A binder for this site on a DUF4062 domain-containing protein from Clostridia had to cover aromatic and aliphatic side chains while accommodating the lysines, acids and backbone groups among them. Burying nonpolar surface is generally favorable, but a polar group stripped of water needs a new partner. The starting design, an 89-residue minibinder, met this mixed surface with three helices.

Target sequence: MPKRITVYDVLISCPSDVGEYIDSIKRGVYRFNSTHGEYRGIILRTKYWKDDSFAQSGGKAQELLNQQIVETSDLAIAVFWTKFGEPTAHFASGTEEEIETMILKGKQVFLYFLDKPVSPSMMNSREYKKIANFKKKYRDKGIYSIVKDERELESRIEDGLIRYFFA

Starting binder: SDEEARELIIFLFQVLLQLLRNLRQRAQQPDTPENIRARRQLREEIKEVIEIMRKLIERYKASTESERRFNRWLRRILDKVEKAINAQQ

All structures and binding changes described here were computed, not observed in an experiment. Each variant was made from the running best, initially the starting design, and compared with it.

The pair p.Glu48Lys/p.Arg76Tyr, applied to this binder, yielded a far looser predicted binder of the target. Binder Glu48 in helix 2 and Arg76 in helix 3 had formed salt bridges with target Lys130 and Glu100, respectively. Reversing one charge and removing the other plausibly spoiled both pairings, but the variant could not be placed reliably on the target, so its contacts were unknown. It was discarded.

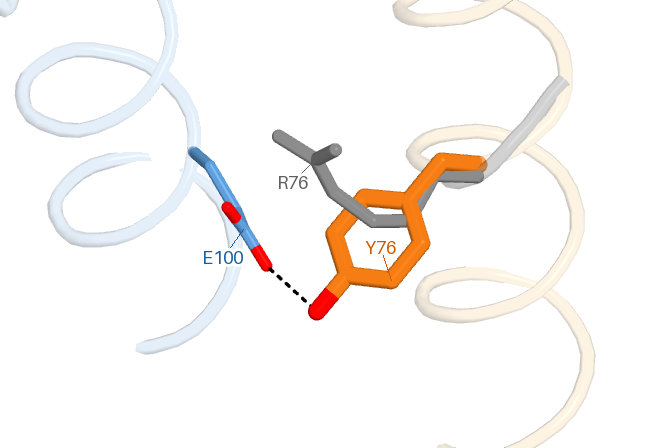
The p.Arg76Tyr substitution near target Glu100, with the old side chain gray, the new one orange and target residues blue, as in all close-ups. Each close-up shows one of several predicted models, with close polar atoms joined by dashes; some don't hold up in repeat predictions, and the text doesn't count them.

Swapping in p.Arg21Thr/p.Ile52Met left the binder about equally good in the prediction. In helix 1, Thr21 kept the hydrogen bond to target Gln108 but lost the arginine's packing against it. In helix 2, Met52 exchanged target Glu127 and Ile131 for Phe134 while remaining on Lys130. Gains and losses may have offset each other, and the starting design was retained.

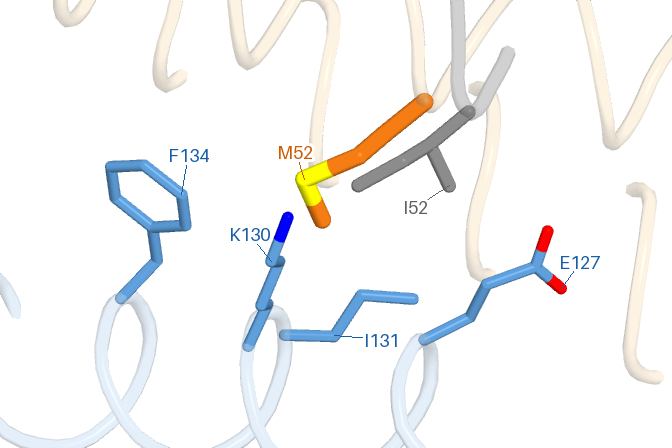
The p.Ile52Met substitution beside target Glu127, Lys130, Ile131 and Phe134.

Predicted binding after p.Arg21His/p.Ile52Leu was better than that of the running best. Binder His21 packed against target Gln108 and Tyr164 and hydrogen-bonded to Tyr164 and the Gly106 backbone, while binder Leu52 traded target Ile131 for Phe134. An imidazole offers both a flat face and hydrogen-bonding nitrogens, which may have suited this loop, although its contribution could not be separated from the leucine's. Both were carried forward.

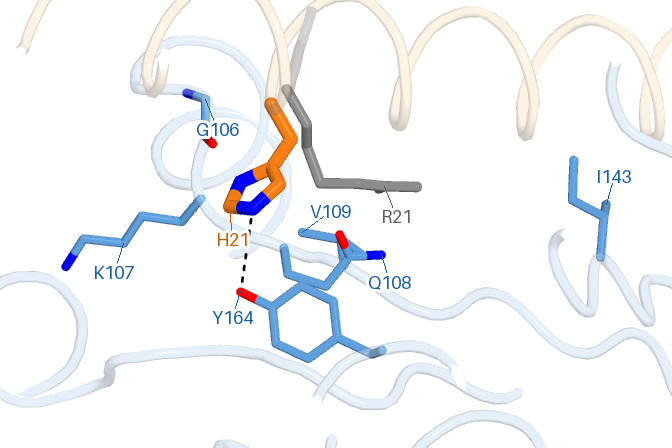
The p.Arg21His substitution near target Gly106, Gln108 and Tyr164.

Bearing p.Leu8Met, the binder was predicted to bind the target more strongly. Leu8 in helix 1 had rested on target Ile131; methionine kept that contact and also reached target Tyr128. Its longer, unbranched chain probably followed this nonpolar surface more closely. The variant became the running best.

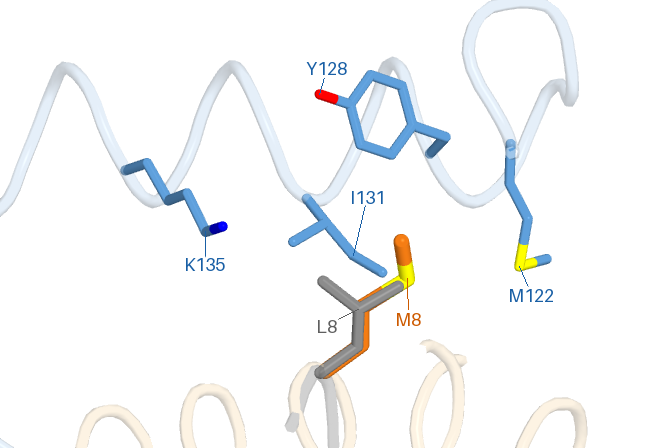
The p.Leu8Met substitution beside target Tyr128 and Ile131.

The combination p.Glu4Gln/p.Gln14Arg/p.Ser66Gly yielded a looser predicted binder. In helix 1, Gln4 kept a hydrogen bond to target Ser121 but lost the one to its backbone, while Arg14 added bonds to the backbone of target Gly142 and Tyr144. Binder residue 66 only grazed the target in either form. The extra bonds may not have repaid the burial of a large charged group, and glycine may have destabilized helix 3. None of the three was kept.

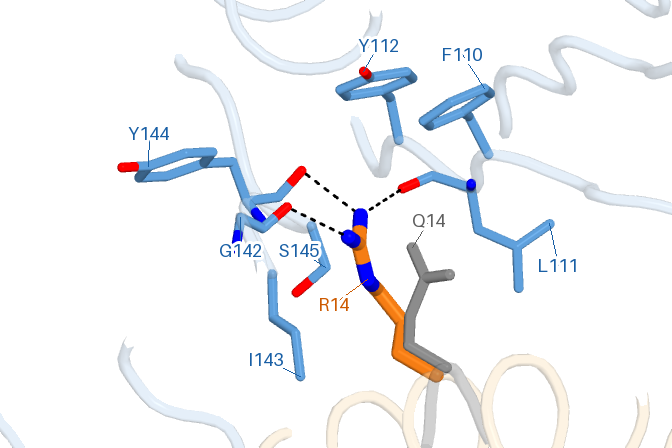
The p.Gln14Arg substitution among target Leu111, Gly142, Ile143, Tyr144 and Ser145.

Swapping in p.Ile10Gln/p.Arg24His/p.Lys55Glu left a stronger binder in the model. In helix 1, Gln10 stayed on target Phe113 and exchanged Ser145 for Ile146, while His24 preserved the arginine's hydrogen bond to the backbone of target Lys105. Glu55 in helix 2 brought a like charge near target Glu127, normally a liability. These contacts did not readily explain the gain, though binder Gln18 also acquired a hydrogen bond to target Gln108. All three substitutions were carried forward.

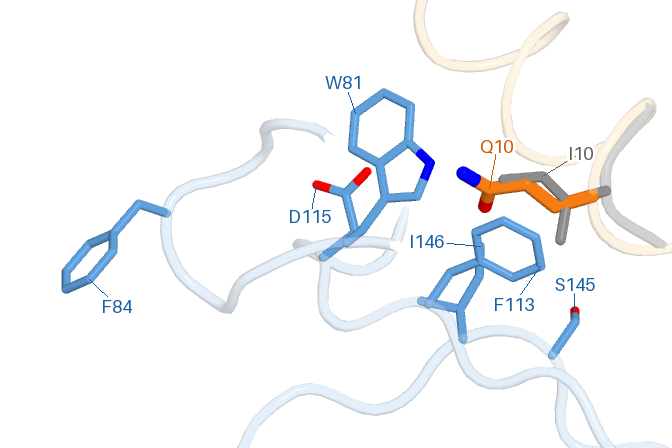
The p.Ile10Gln substitution near target Phe113, Ser145 and Ile146.

Computed binding after p.Gln10Met/p.His21Arg/p.Trp73Phe was far worse than that of the running best. Binder Met10 shifted from target Ile146 to Tyr144, and binder Arg21 lacked the histidine's bonds to target Tyr164 and the loop backbone. In helix 3, Phe73 still lay against target Phe80, Phe91 and Ile99 but no longer reached Glu96. Poorer loop bonding and a smaller ring could both have contributed, and the set was dropped.

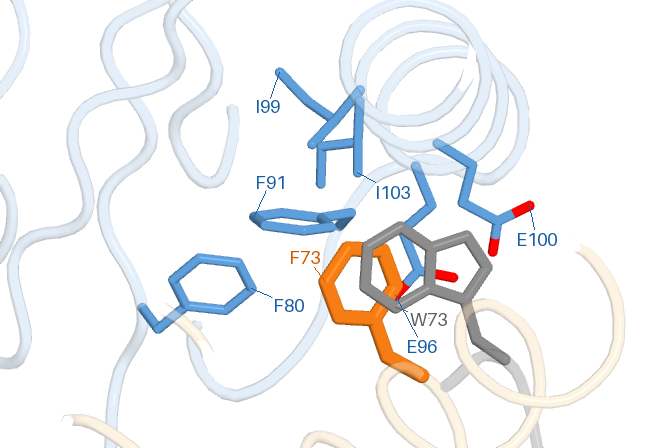
The p.Trp73Phe substitution among target Phe80, Phe91, Glu96, Ile99 and Glu100.

Bearing p.Arg6Ser, the binder was expected to bind less strongly. Arg6 in helix 1 had packed against target Trp81 and formed a salt bridge with target Asp115. Serine, short and uncharged, made no lasting contact, which probably explained the loss. Arginine was retained.

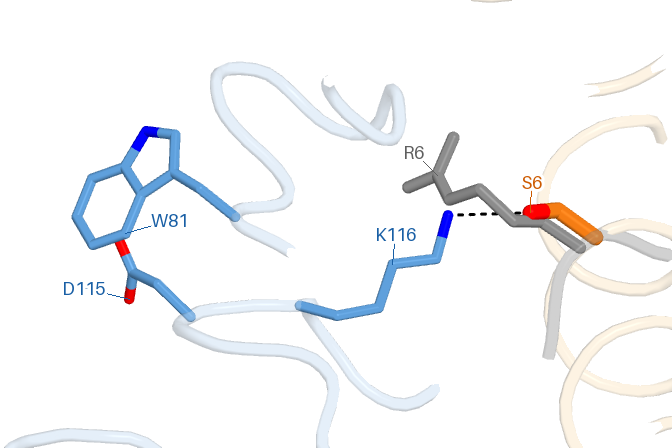
The p.Arg6Ser substitution near target Trp81, Asp115 and Lys116.

The substitution p.Arg6Phe, applied to the running best, yielded a looser predicted binder. The ring touched target Thr82 but reproduced neither the packing on Trp81 nor the pairing with Asp115. Together with serine, it suggested that the position needed arginine's reach and charge rather than bulk alone, and it was not kept.

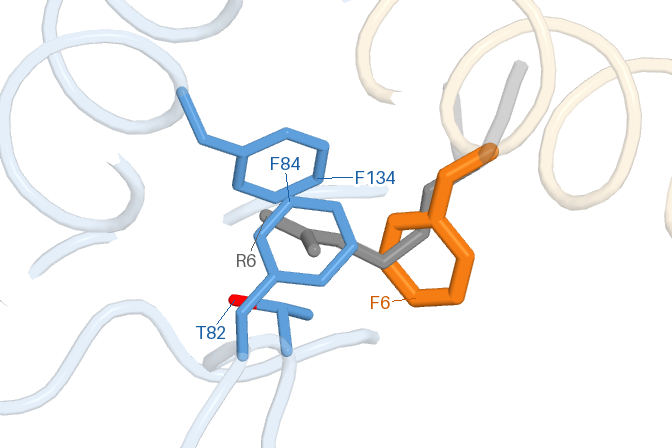
The p.Arg6Phe substitution with target Thr82 and Phe84, the old binder laid onto the new pose.

Swapping in p.Phe70Asn left a far weaker predicted binder. Phe70 in helix 3 had nestled against target Phe80, Phe91 and Phe113, whereas asparagine held no persistent contact. A small polar amide presumably left this aromatic cluster poorly covered, so phenylalanine stayed.

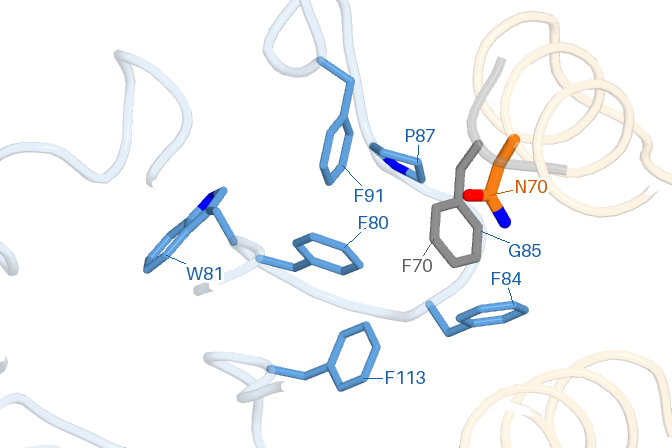
The p.Phe70Asn substitution beside target Phe80, Phe91 and Phe113.

Modelled binding after p.Arg59Tyr was on par with that of the running best. Arg59 in helix 2 had formed a salt bridge with target Glu127, and tyrosine put no stable contact in its place. The bridge apparently contributed little, as is common when water competes for both charges. The running best was unchanged.

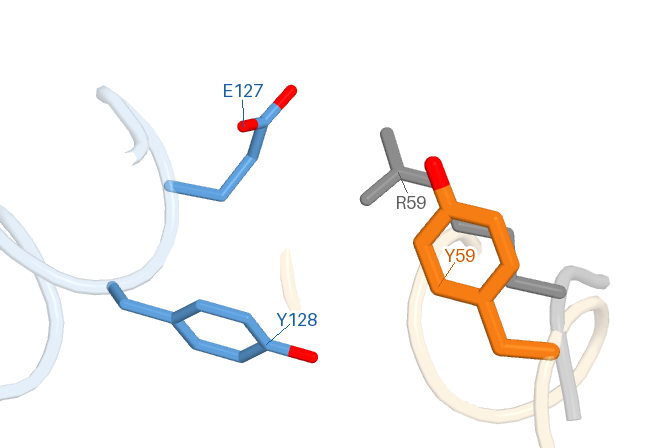
The p.Arg59Tyr substitution near target Glu127 and Tyr128.

Bearing p.Arg59Ile, the binder bound with essentially unchanged predicted strength. Isoleucine merely brushed target Glu127, so a second uncharged replacement indicated that this salt bridge was dispensable. It was not adopted.

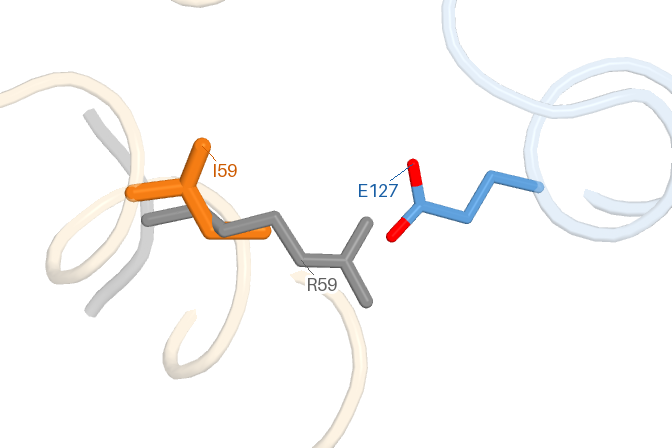
The p.Arg59Ile substitution near target Glu127.

The substitution p.Gln14Ala yielded a tighter predicted binder. Gln14 in helix 1 had hydrogen-bonded to the backbone of target Leu111; alanine gave up that bond and packed on target Ile143 and Tyr144. Nearby, binder Phe11 reached target Tyr144, and binder Gln10 gained a hydrogen bond to target Asp115. A methyl group may have let the helix settle better against the target's strand, consistent with the poorer result of the variant containing Arg14. This became the running best.

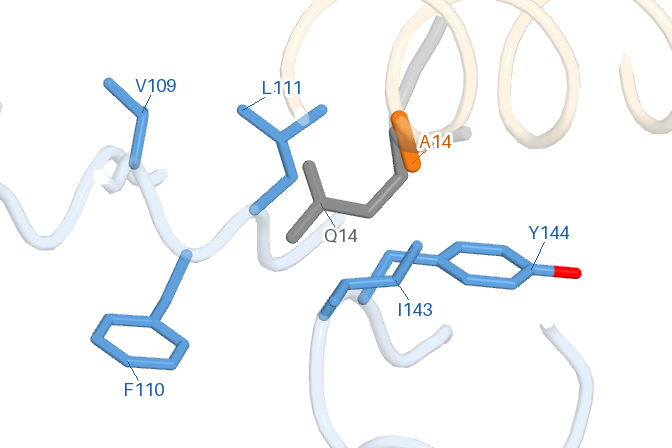
The p.Gln14Ala substitution beside target Leu111, Ile143 and Tyr144.

Swapping in p.Glu4Asp/p.Phe11Ile left an about equally good binder in the calculation. In helix 1, Asp4 bonded to target Ser121 and packed on Met122, where glutamate had made only glancing contacts. Binder Ile11 kept target Ile131, Lys135 and Tyr144 but lost Phe134 and Tyr138. The two effects may have canceled, and neither substitution was kept.

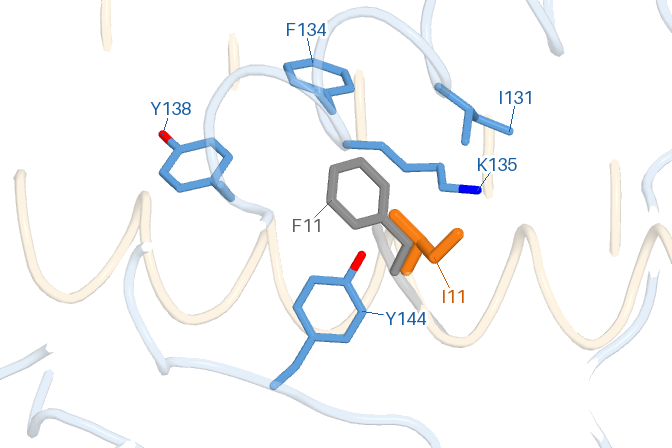
The p.Phe11Ile substitution among target Ile131, Phe134, Lys135, Tyr138 and Tyr144.

Predicted binding after p.Glu3Asp/p.Ser63Glu/p.Ile85Val was better than that of the running best. Glu3 in helix 1 had scarcely met target Val118, whereas Asp3 formed a salt bridge with target Lys116, which now also lay near the like charge of binder Arg6. Binder positions 63, in a loop, and 85, in helix 3, had no regular target contact before or after. The new bridge was a plausible but unisolated cause, and all three were carried forward.

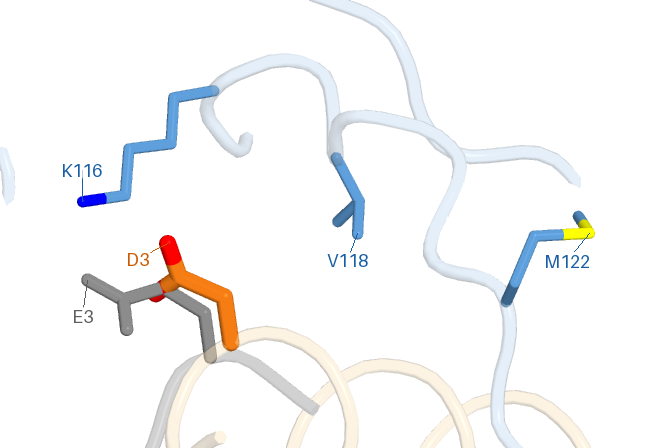
The p.Glu3Asp substitution near target Lys116 and Val118.

Bearing p.Tyr60Arg, the binder was predicted to bind with about the same strength. Neither side chain at this loop position engaged the target consistently, which probably accounted for the indifference. Tyrosine was retained.

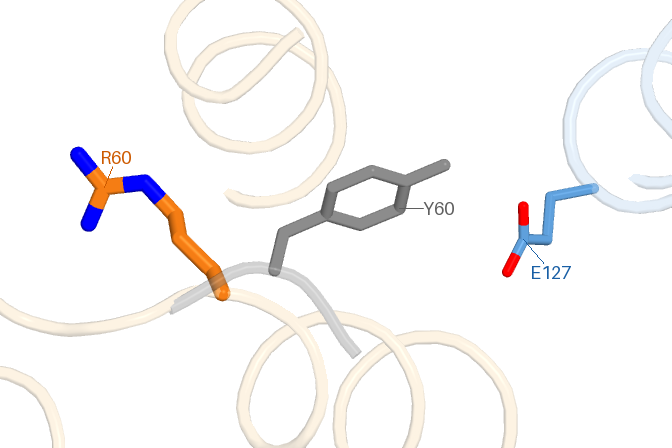
The p.Tyr60Arg substitution, shown with target Glu127.

The best design overall was therefore the one completed by p.Glu3Asp/p.Ser63Glu/p.Ile85Val. It was predicted to bind far better than the starting design, with a confidently modelled interface.

Final binder: SDDEAREMIQFLFAVLLQLLHNLHQRAQQPDTPENIRARRQLREEIKEVIELMRELIERYKAETESERRFNRWLRRILDKVEKAVNAQQ

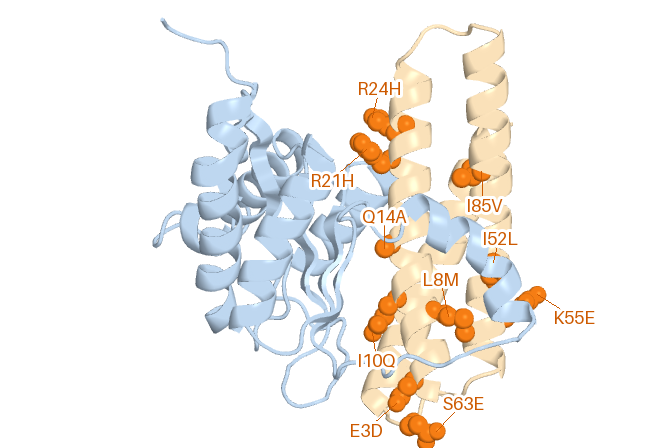
The final complex, with the target pale blue, the binder pale orange and side chains that differ from the start as orange spheres.

The predictions favored nonpolar packing bordered by well-placed polar groups. Single substitutions gave the clearest guidance: an aromatic ring at binder position 70 against target Phe80, arginine at 6 against target Trp81 and Asp115, flexible methionine at 8 over target Ile131, and small alanine at 14 against target Ile143 and Tyr144. Evidence from combined substitutions was less direct, but supported binder His21 at the target's Gly106–Gln108 loop, Trp73 over target Phe80 and Ile99, and Asp3 opposite target Lys116. Binder positions 59 and 60 tolerated the replacements tried. The changes to avoid were a small polar residue at binder position 70, loss of Arg6, joint disruption of the starting charges at 48 and 76 and, more tentatively, a bulky charged residue at 14.